Side-chain swaps in a minibinder against a HIT domain-containing protein

The target is a HIT domain-containing protein from Chloroflexota, possibly one domain of a longer chain. Its site consists of a helical surface and a neighbouring β-strand. All structures and binding outcomes here are computed by a predictive model, and none has been measured experimentally.

Target sequence: MISSSQAMNSCVTIFSEGSFAEEAYMTDFSPLEDGTFVSVLNGDAPGTVIARDVIKRFAIIECLHPEAAVHWLAIPYEPVPSIEELEKNDRERFLGLMDFAVSEAKSRADEYPALAQGFTIKFHFGAYETVPHAKLHILSSE

Starting binder, 65 residues: MPERARTLARLLKRYLSPGTRIYIETPAGYYQLDRNGREVLLERGEPEEDDDEDISVTIRFRLPR

Backbone model:
């Protein structure tokens, strides 16, 4: 349990930093809705929030184990378990998240030069994700 | 289920700007979508007997030079 399974392919912004801190924060939310990223967005767990759209309820957080100079996760506030579930429930919600991720990556190229040459957005289907929260990976070309 | 991933990738090909490149990675191989939404094999994979559908969609955005 300590090494929190399958952190290898995902950004585990919470699990790899402290199992102790994770346990300390669990009582702040409804037990079935409590998610790792929700705790980061609420300030109840360590993590870096790059951007928020408080109207549409989207956010970008930093990946703890980046695979590129910029490696961000664009997420909806709600803890929908996967991109597949998000799109199945509400296609417009999924497309809105995609638009948010693209817009934020483009708008921040001056601040983050690694984005200036281009970037990648990636998402997974199936049980490949270690954190059950829909996310779009934003990866700089560098 | 390659059908869901394929459907969503084709939706994105139509939704996103024409200059984007969309790729699908599956245990069977690594594919790029062409202009008509057809999959072009770039690299053959070695699927495991487990047959878990570990599929990802990757979208590359070209920026000005």
């Amino acid at each position: 349990m300590i090494s929190s399974s399958q952190a290898m392919n995902s950004c585990v912004t919470i699990f790899s930093e402290g199992s102790f801190a994770e346990e300390a924060y669990m009582t702040d939310f409804s037990p079935l809705e409590d998610g790792t990223f929700v705790s980061v967005l609420n300030g109840d767990a360590p993590g870096t929030v790059i951007a928020r759209d408080v109207i549409k309820r989207f956010a970008i957080i930093e990946c703890l184990h980046p695979e590129a100079a910029v490696h961000w996760l664009a997420i909806p506030y709600e803890p929908v378990p996967s991109i597949e579930e998000l799109e199945k429930n509400d296609r417009e919600r999924f497309l809105g998240l995609m638009d948010f991720a693209v817009s934020e990556a483009k708008s921040r190229a001056d601040e983050y030069p690694a984005l200036a040459q281009g970037f990648t957005i990636k998402f997974h289907f199936g049980a490949y994700e270690t954190v059950p929260h829909a996310k779009l990976h934003i990866l700089s070309s560098e | 289920m390659p059908e869901r991933a394929r459907t969503l990738a084709r939706l994105l090909k139509r939704y996103l700007s024409p200059g984007t490149r969309i790729y699908i990675e599956t245990p069977a191989g690594y594919y790029q979508l062409d202009r008509n939404g057809r999959e072009v094999l770039l690299e053959r994979g070695e699927p495991e007997e487990d047959d878990d559908e570990d599929i990802s969609v990757t979208i590359r955005f070209r920026l000005p030079r």

The binder's first helix lies against the target's helical surface, while its fourth strand pairs with target residues F119 to F125. Each trial makes one or more swaps in the parent, the best design so far, and is compared with it. Swaps and numbered positions refer to the binder, and the residues they contact are the target's.

Trial 1 swaps L to W at position 11, where the helix packs against target R91. The interface is predicted to become weaker, and the parent stays. The tryptophan rests on L95 instead, while binder L12 loses F94 and M98, suggesting that the bulky ring disturbs the seating of the helix.

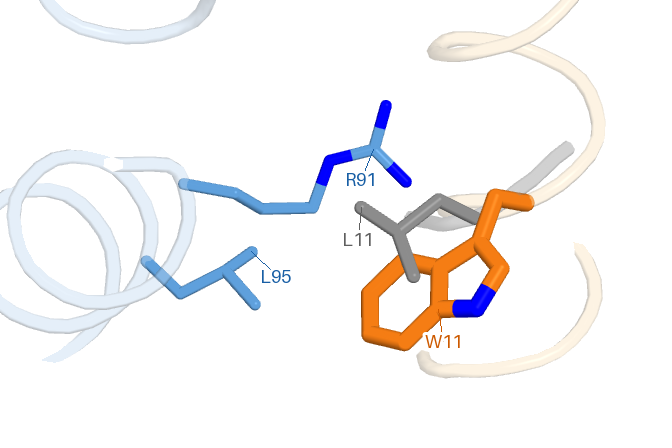
L to W at position 11 beside target R91 and L95, with the old side chain gray, the new one orange and target residues blue. Each close-up shows one of several predicted models, with close polar atoms joined by dashes; the discussion ignores those that don't recur across predictions.

Trial 2 swaps T to S at position 58, a strand residue lying against target T120. With serine in place, the binder is expected to bind better, and this becomes the parent. The serine only grazes T120, I121 and K122, and binder R4 gains packing on E84. These contacts do not clearly explain the gain.

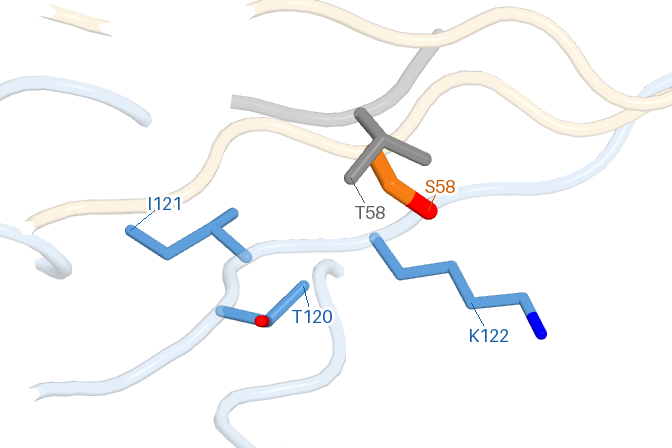
T to S at position 58, with target T120, I121 and K122.

Trial 3 swaps L to K at position 11, D to N at 54, V to E at 57 and F to K at 61. Binder L11 touches R91, D54 hydrogen-bonds to H124, and V57 and F61 pair with and pack against the target strand. The set is a heavy loser for predicted binding and is dropped. The binder docks differently, the latter three positions lose steady contact, and its K11 sits near the like-charged R91. Charges on a hydrophobic face are a likely cause, though no swap is isolated.

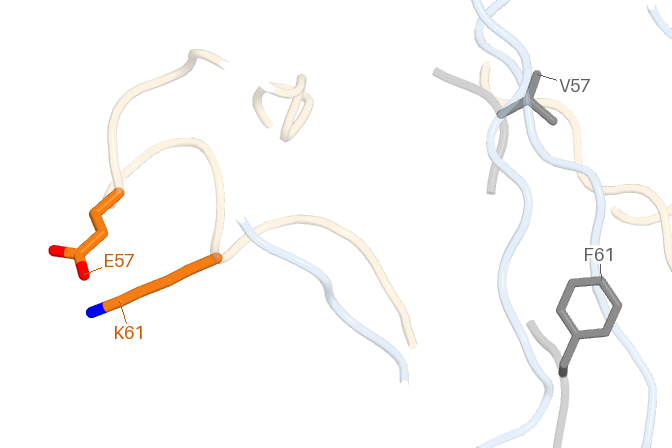
F to K at position 61 and V to E at 57, with the old binder overlaid on the new pose and no target residue near enough to draw.

Trial 4 swaps I to Y at position 59, whose backbone hydrogen-bonds to target I121. The predicted outcome is a large loss, so the parent stays. The tyrosine packs on F123 and the backbone bond disappears. The ring may fit poorly between the paired strands and the helices.

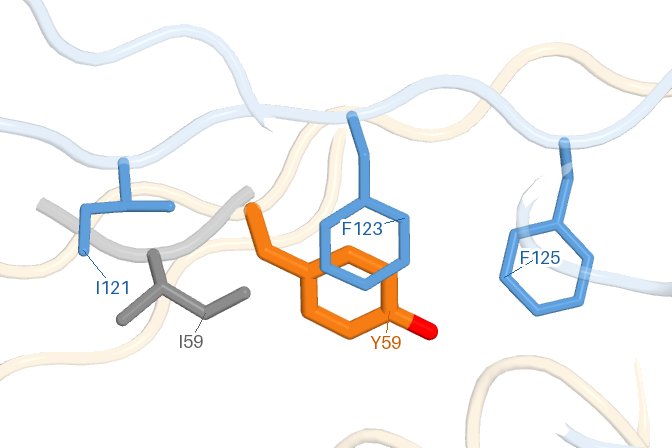
I to Y at position 59, with the old binder overlaid on the new pose and target I121, F123 and F125 shown.

Trial 5 swaps M to W at position 1, A to Y at 5 and R to Y at 65. Binder M1 touches F125 and G126, A5 touches F125, and R65 has no steady partner. Together they seem inconsequential for predicted binding and are not kept. Only the tyrosine at 5 holds a contact, still with F125, so the added aromatic surface apparently finds little to bury itself against.

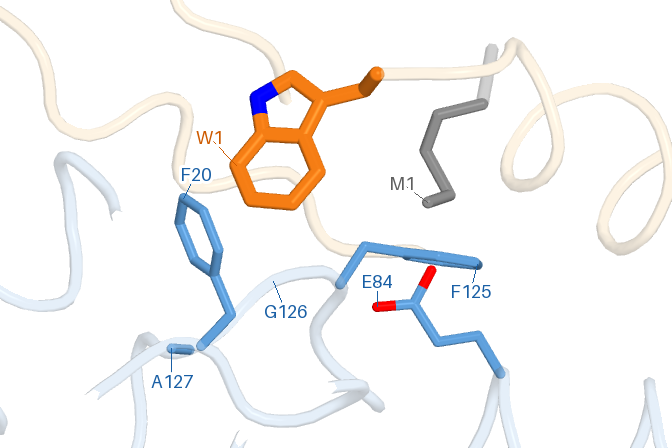
M to W at position 1, with target F20, E84, F125, G126 and A127.

Trial 6 swaps S to I at position 56, which lies against target K122 and H124. The modelled interaction is essentially unaffected, and serine stays. Isoleucine touches the same residues, whose polar ends presumably offer little reward for extra hydrocarbon.

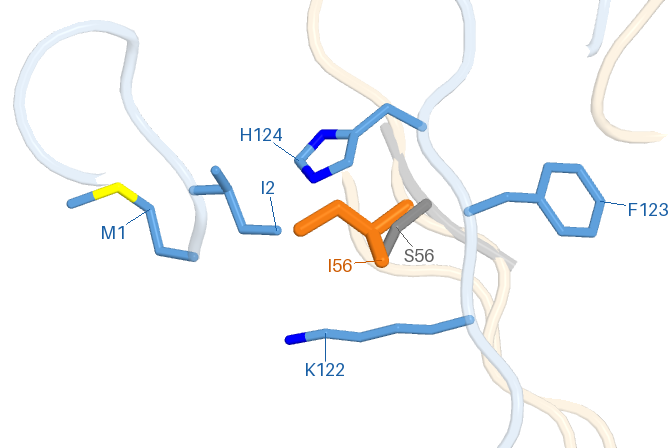
S to I at position 56, with target K122, F123 and H124 among the residues drawn.

Trial 7 swaps S to D at position 17, D to S at 54 and S to E at 56. Binder S17 has no steady contact, D54 hydrogen-bonds to H124, and S56 touches K122 and H124. The interface is predicted to become stronger, and all three are carried forward. The glutamate forms a salt bridge with K122 and takes over hydrogen bonding to H124, while position 54 only brushes the target and 17 stays free. An acid plausibly suits these neighbours, but the gain belongs to the set.

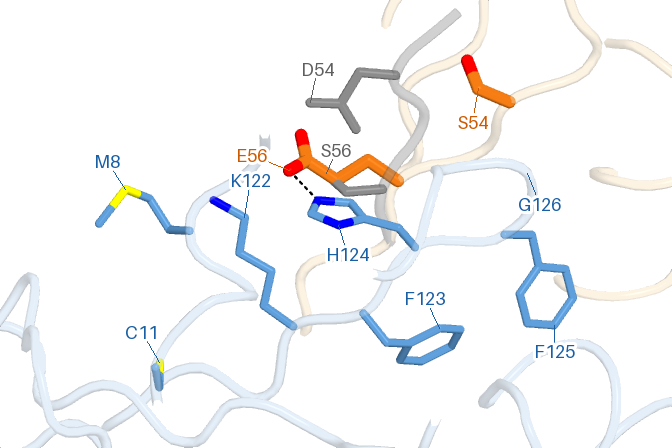
S to E at position 56 and D to S at 54, near target K122, H124, F125 and G126.

Trial 8 swaps Y to W at position 15, P to A at 47, E to S at 53 and R to Q at 65. Binder Y15 packs on M98 and hydrogen-bonds to D99, E53 grazes F125, and the others have no steady partner. With these in place, the binder plausibly binds better in the model, and it becomes the parent. The tryptophan covers L95, M98 and D99 and keeps the hydrogen bond. Binder S54 now bonds to H124, although the salt bridge to K122 lapses. A broader ring that still donates a hydrogen bond may help, but it is not tested alone.

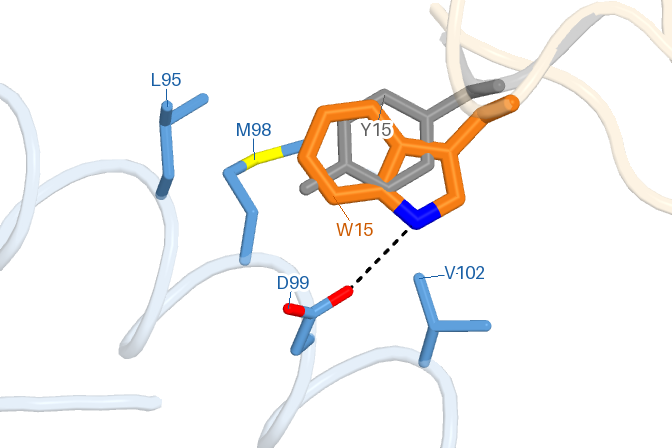
Y to W at position 15, with target L95, M98, D99 and V102.

Trial 9 swaps I to E at position 59, R to A at 60 and R to Y at 62. Binder I59 pairs with I121, while the arginines lightly touch the stretch from G118 to T120. This combination is a heavy predicted loser and is discarded. The binder takes a different pose, with none of these positions in steady contact. A charge facing hydrophobic residues may contribute.

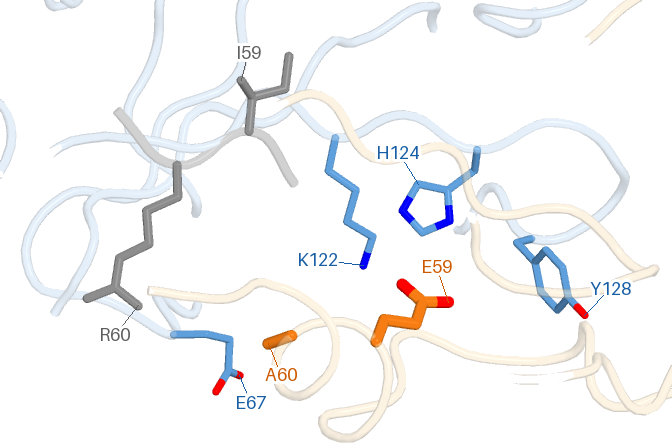
I to E at position 59 and R to A at 60, with the old binder overlaid on the new pose and target E67, K122, H124 and Y128 shown.

Trial 10 swaps E to P at position 46, a loop residue without steady target contact. The predicted outcome is a wash, and the parent stays. Proline makes no contact either, consistent with a loop outside the interface.

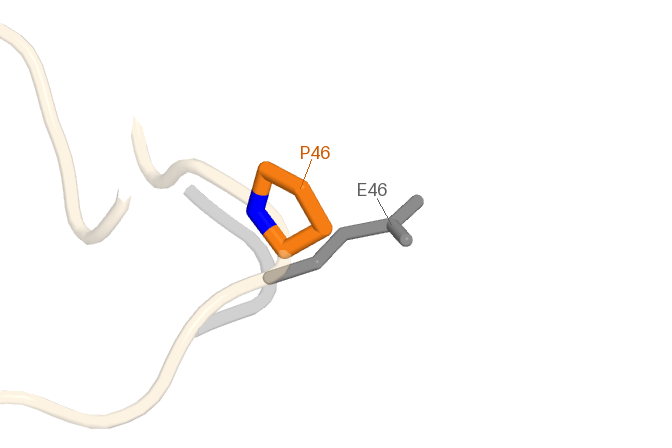
E to P at position 46, with no target residue near enough to draw.

Trial 11 swaps R to E at position 4, R to F at 14, I to A at 59 and F to P at 61. Binder R4 forms a salt bridge with E84, R14 touches L95, I59 pairs with I121, and F61 pairs with F119 while packing on V102, F119 and I121. The set appears strongly unfavorable to predicted binding and is dropped. The pose shifts, and the contacts with E84 and L95 at positions 4 and 14 vanish. Alanine keeps its backbone bond, but proline, lacking an amide hydrogen, loses the pairing with F119. Several of these losses could contribute.

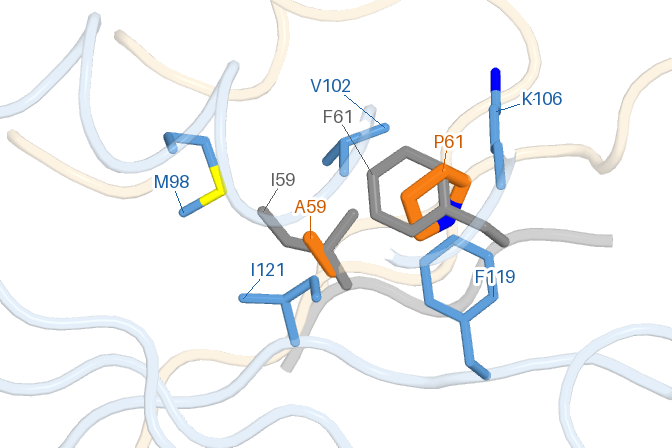
F to P at position 61 and I to A at 59, with target M98, V102, K106, F119 and I121.

Trial 12 swaps I to Y at position 59 in the current parent, where isoleucine still pairs with I121. The modelled interaction is strongly disfavored, and isoleucine stays. This time tyrosine keeps the backbone bond and packs on M98 and I121. Losing that bond therefore cannot explain both tyrosine results, and a poor fit of the ring is the likelier inference.

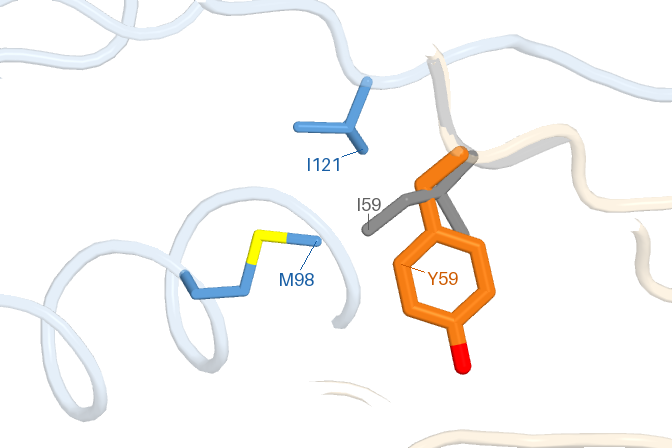
I to Y at position 59, with target M98 and I121.

Trial 13 swaps L to W at position 11, E to M at 56 and L to F at 63. These touch E87 and R91, K122 and H124, and K106 and A116, respectively. The interface is predicted to become much weaker, so none is kept. Methionine retains its neighbours, and phenylalanine gains packing along Q117 to F119 and a backbone bond to Q117. However, the tryptophan again moves to L95, and binder W15 loses its packing on M98 and D99, which may reflect a crowded helix.

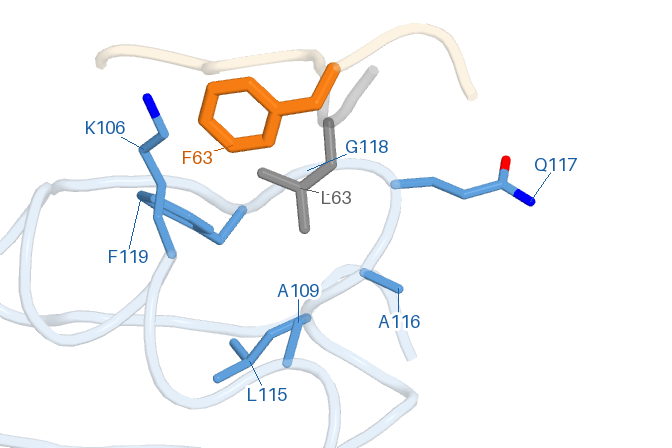
L to F at position 63, with target K106, A109 and L115 to F119.

Trial 14 swaps E to V at position 56, I to W at 59 and L to V at 63. The old residues touch K122 and H124, pair with I121, and pack on K106 and A116, respectively. With these in place, the binder is expected to bind far worse, and the parent stays. Position 56 keeps its neighbours, 63 loses K106, and the tryptophan reaches M98, V102 and I121. As with tyrosine, a large ring at 59 may add contacts without fitting well, though here it is not isolated.

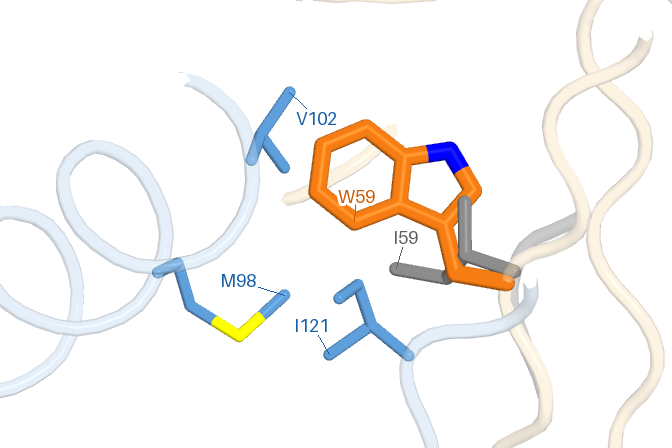
I to W at position 59, with target M98, V102 and I121.

Trial 15 swaps T to V at position 7, V to Y at 57, S to P at 58 and L to Y at 63. Binder T7 grazes R91, V57 pairs with F123, S58 brushes T120 to K122, and L63 touches K106 and A116. The set is a heavy loser for predicted binding and is rejected. The pose shifts, and no swapped position holds a steady contact. A mid-strand proline beside a bulky tyrosine probably disrupts the pairing.

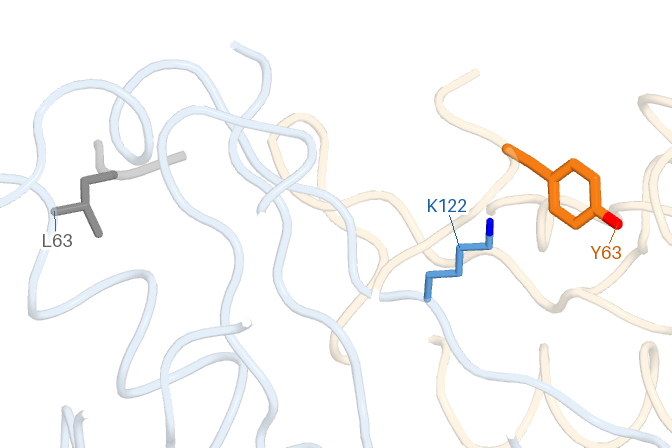
L to Y at position 63, with the old binder overlaid on the new pose and target K122 shown.

Trial 16 swaps L to P at position 8, I to Q at 55, I to V at 59 and L to F at 63. Binder L8 packs on F123 and F125, I55 and I59 pair with F125 and I121, and L63 touches K106 and A116. The predicted outcome is a large loss, and the parent stays. Both backbone pairings survive and phenylalanine again reaches Q117, but proline touches F94 and L95 instead, while binder L11 loses E87 and R91. Proline may distort the helix, although the other swaps cannot be cleared.

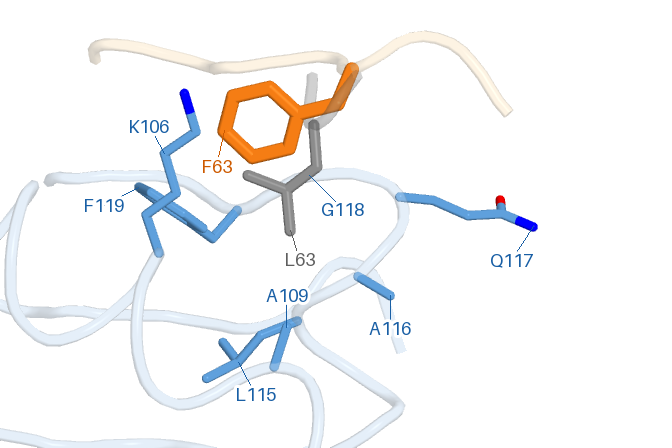
L to F at position 63, beside target K106, A116, Q117, G118 and F119.

The best design is thus that of trial 8, which also carries the swaps of trials 2 and 7. It is predicted to bind far better than the start, and its interface is modelled with confidence.

Final binder: MPERARTLARLLKRWLDPGTRIYIETPAGYYQLDRNGREVLLERGEAEEDDDSSIEVSIRFRLPQ

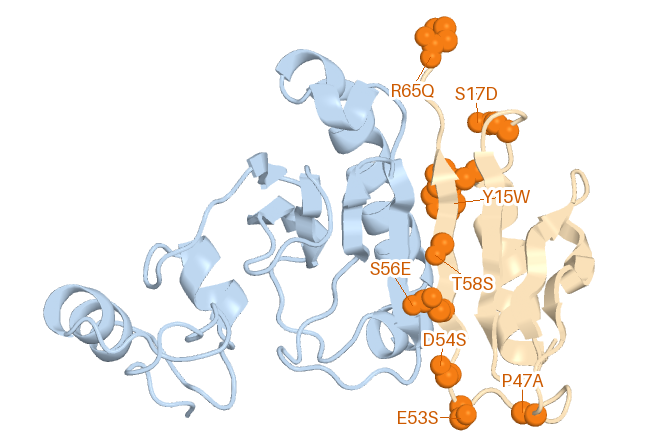
The final complex, with the target pale blue, the binder pale orange and side chains that differ from the start as orange spheres.

The predictions favor a binder that extends the target's sheet, pairing positions 55, 57, 59 and 61 with target F125, F123, I121 and F119. Along this strand they favor valine at 57, isoleucine at 59 and phenylalanine at 61, with serine at 58 and leucine just beyond at 63. Polar residues at 54 and 56 suit target H124 and K122. On the helix, the favored design has arginine at 4 against target E84, leucines at 8 and 11, arginine at 14 against L95, and tryptophan at 15 over L95, M98 and D99, though most of these are never tested singly. The clearest things to avoid are tyrosine at 59 and tryptophan at 11. Grouped swaps also argue against charges on the strand's hydrophobic face and prolines within the contacting helix or strand.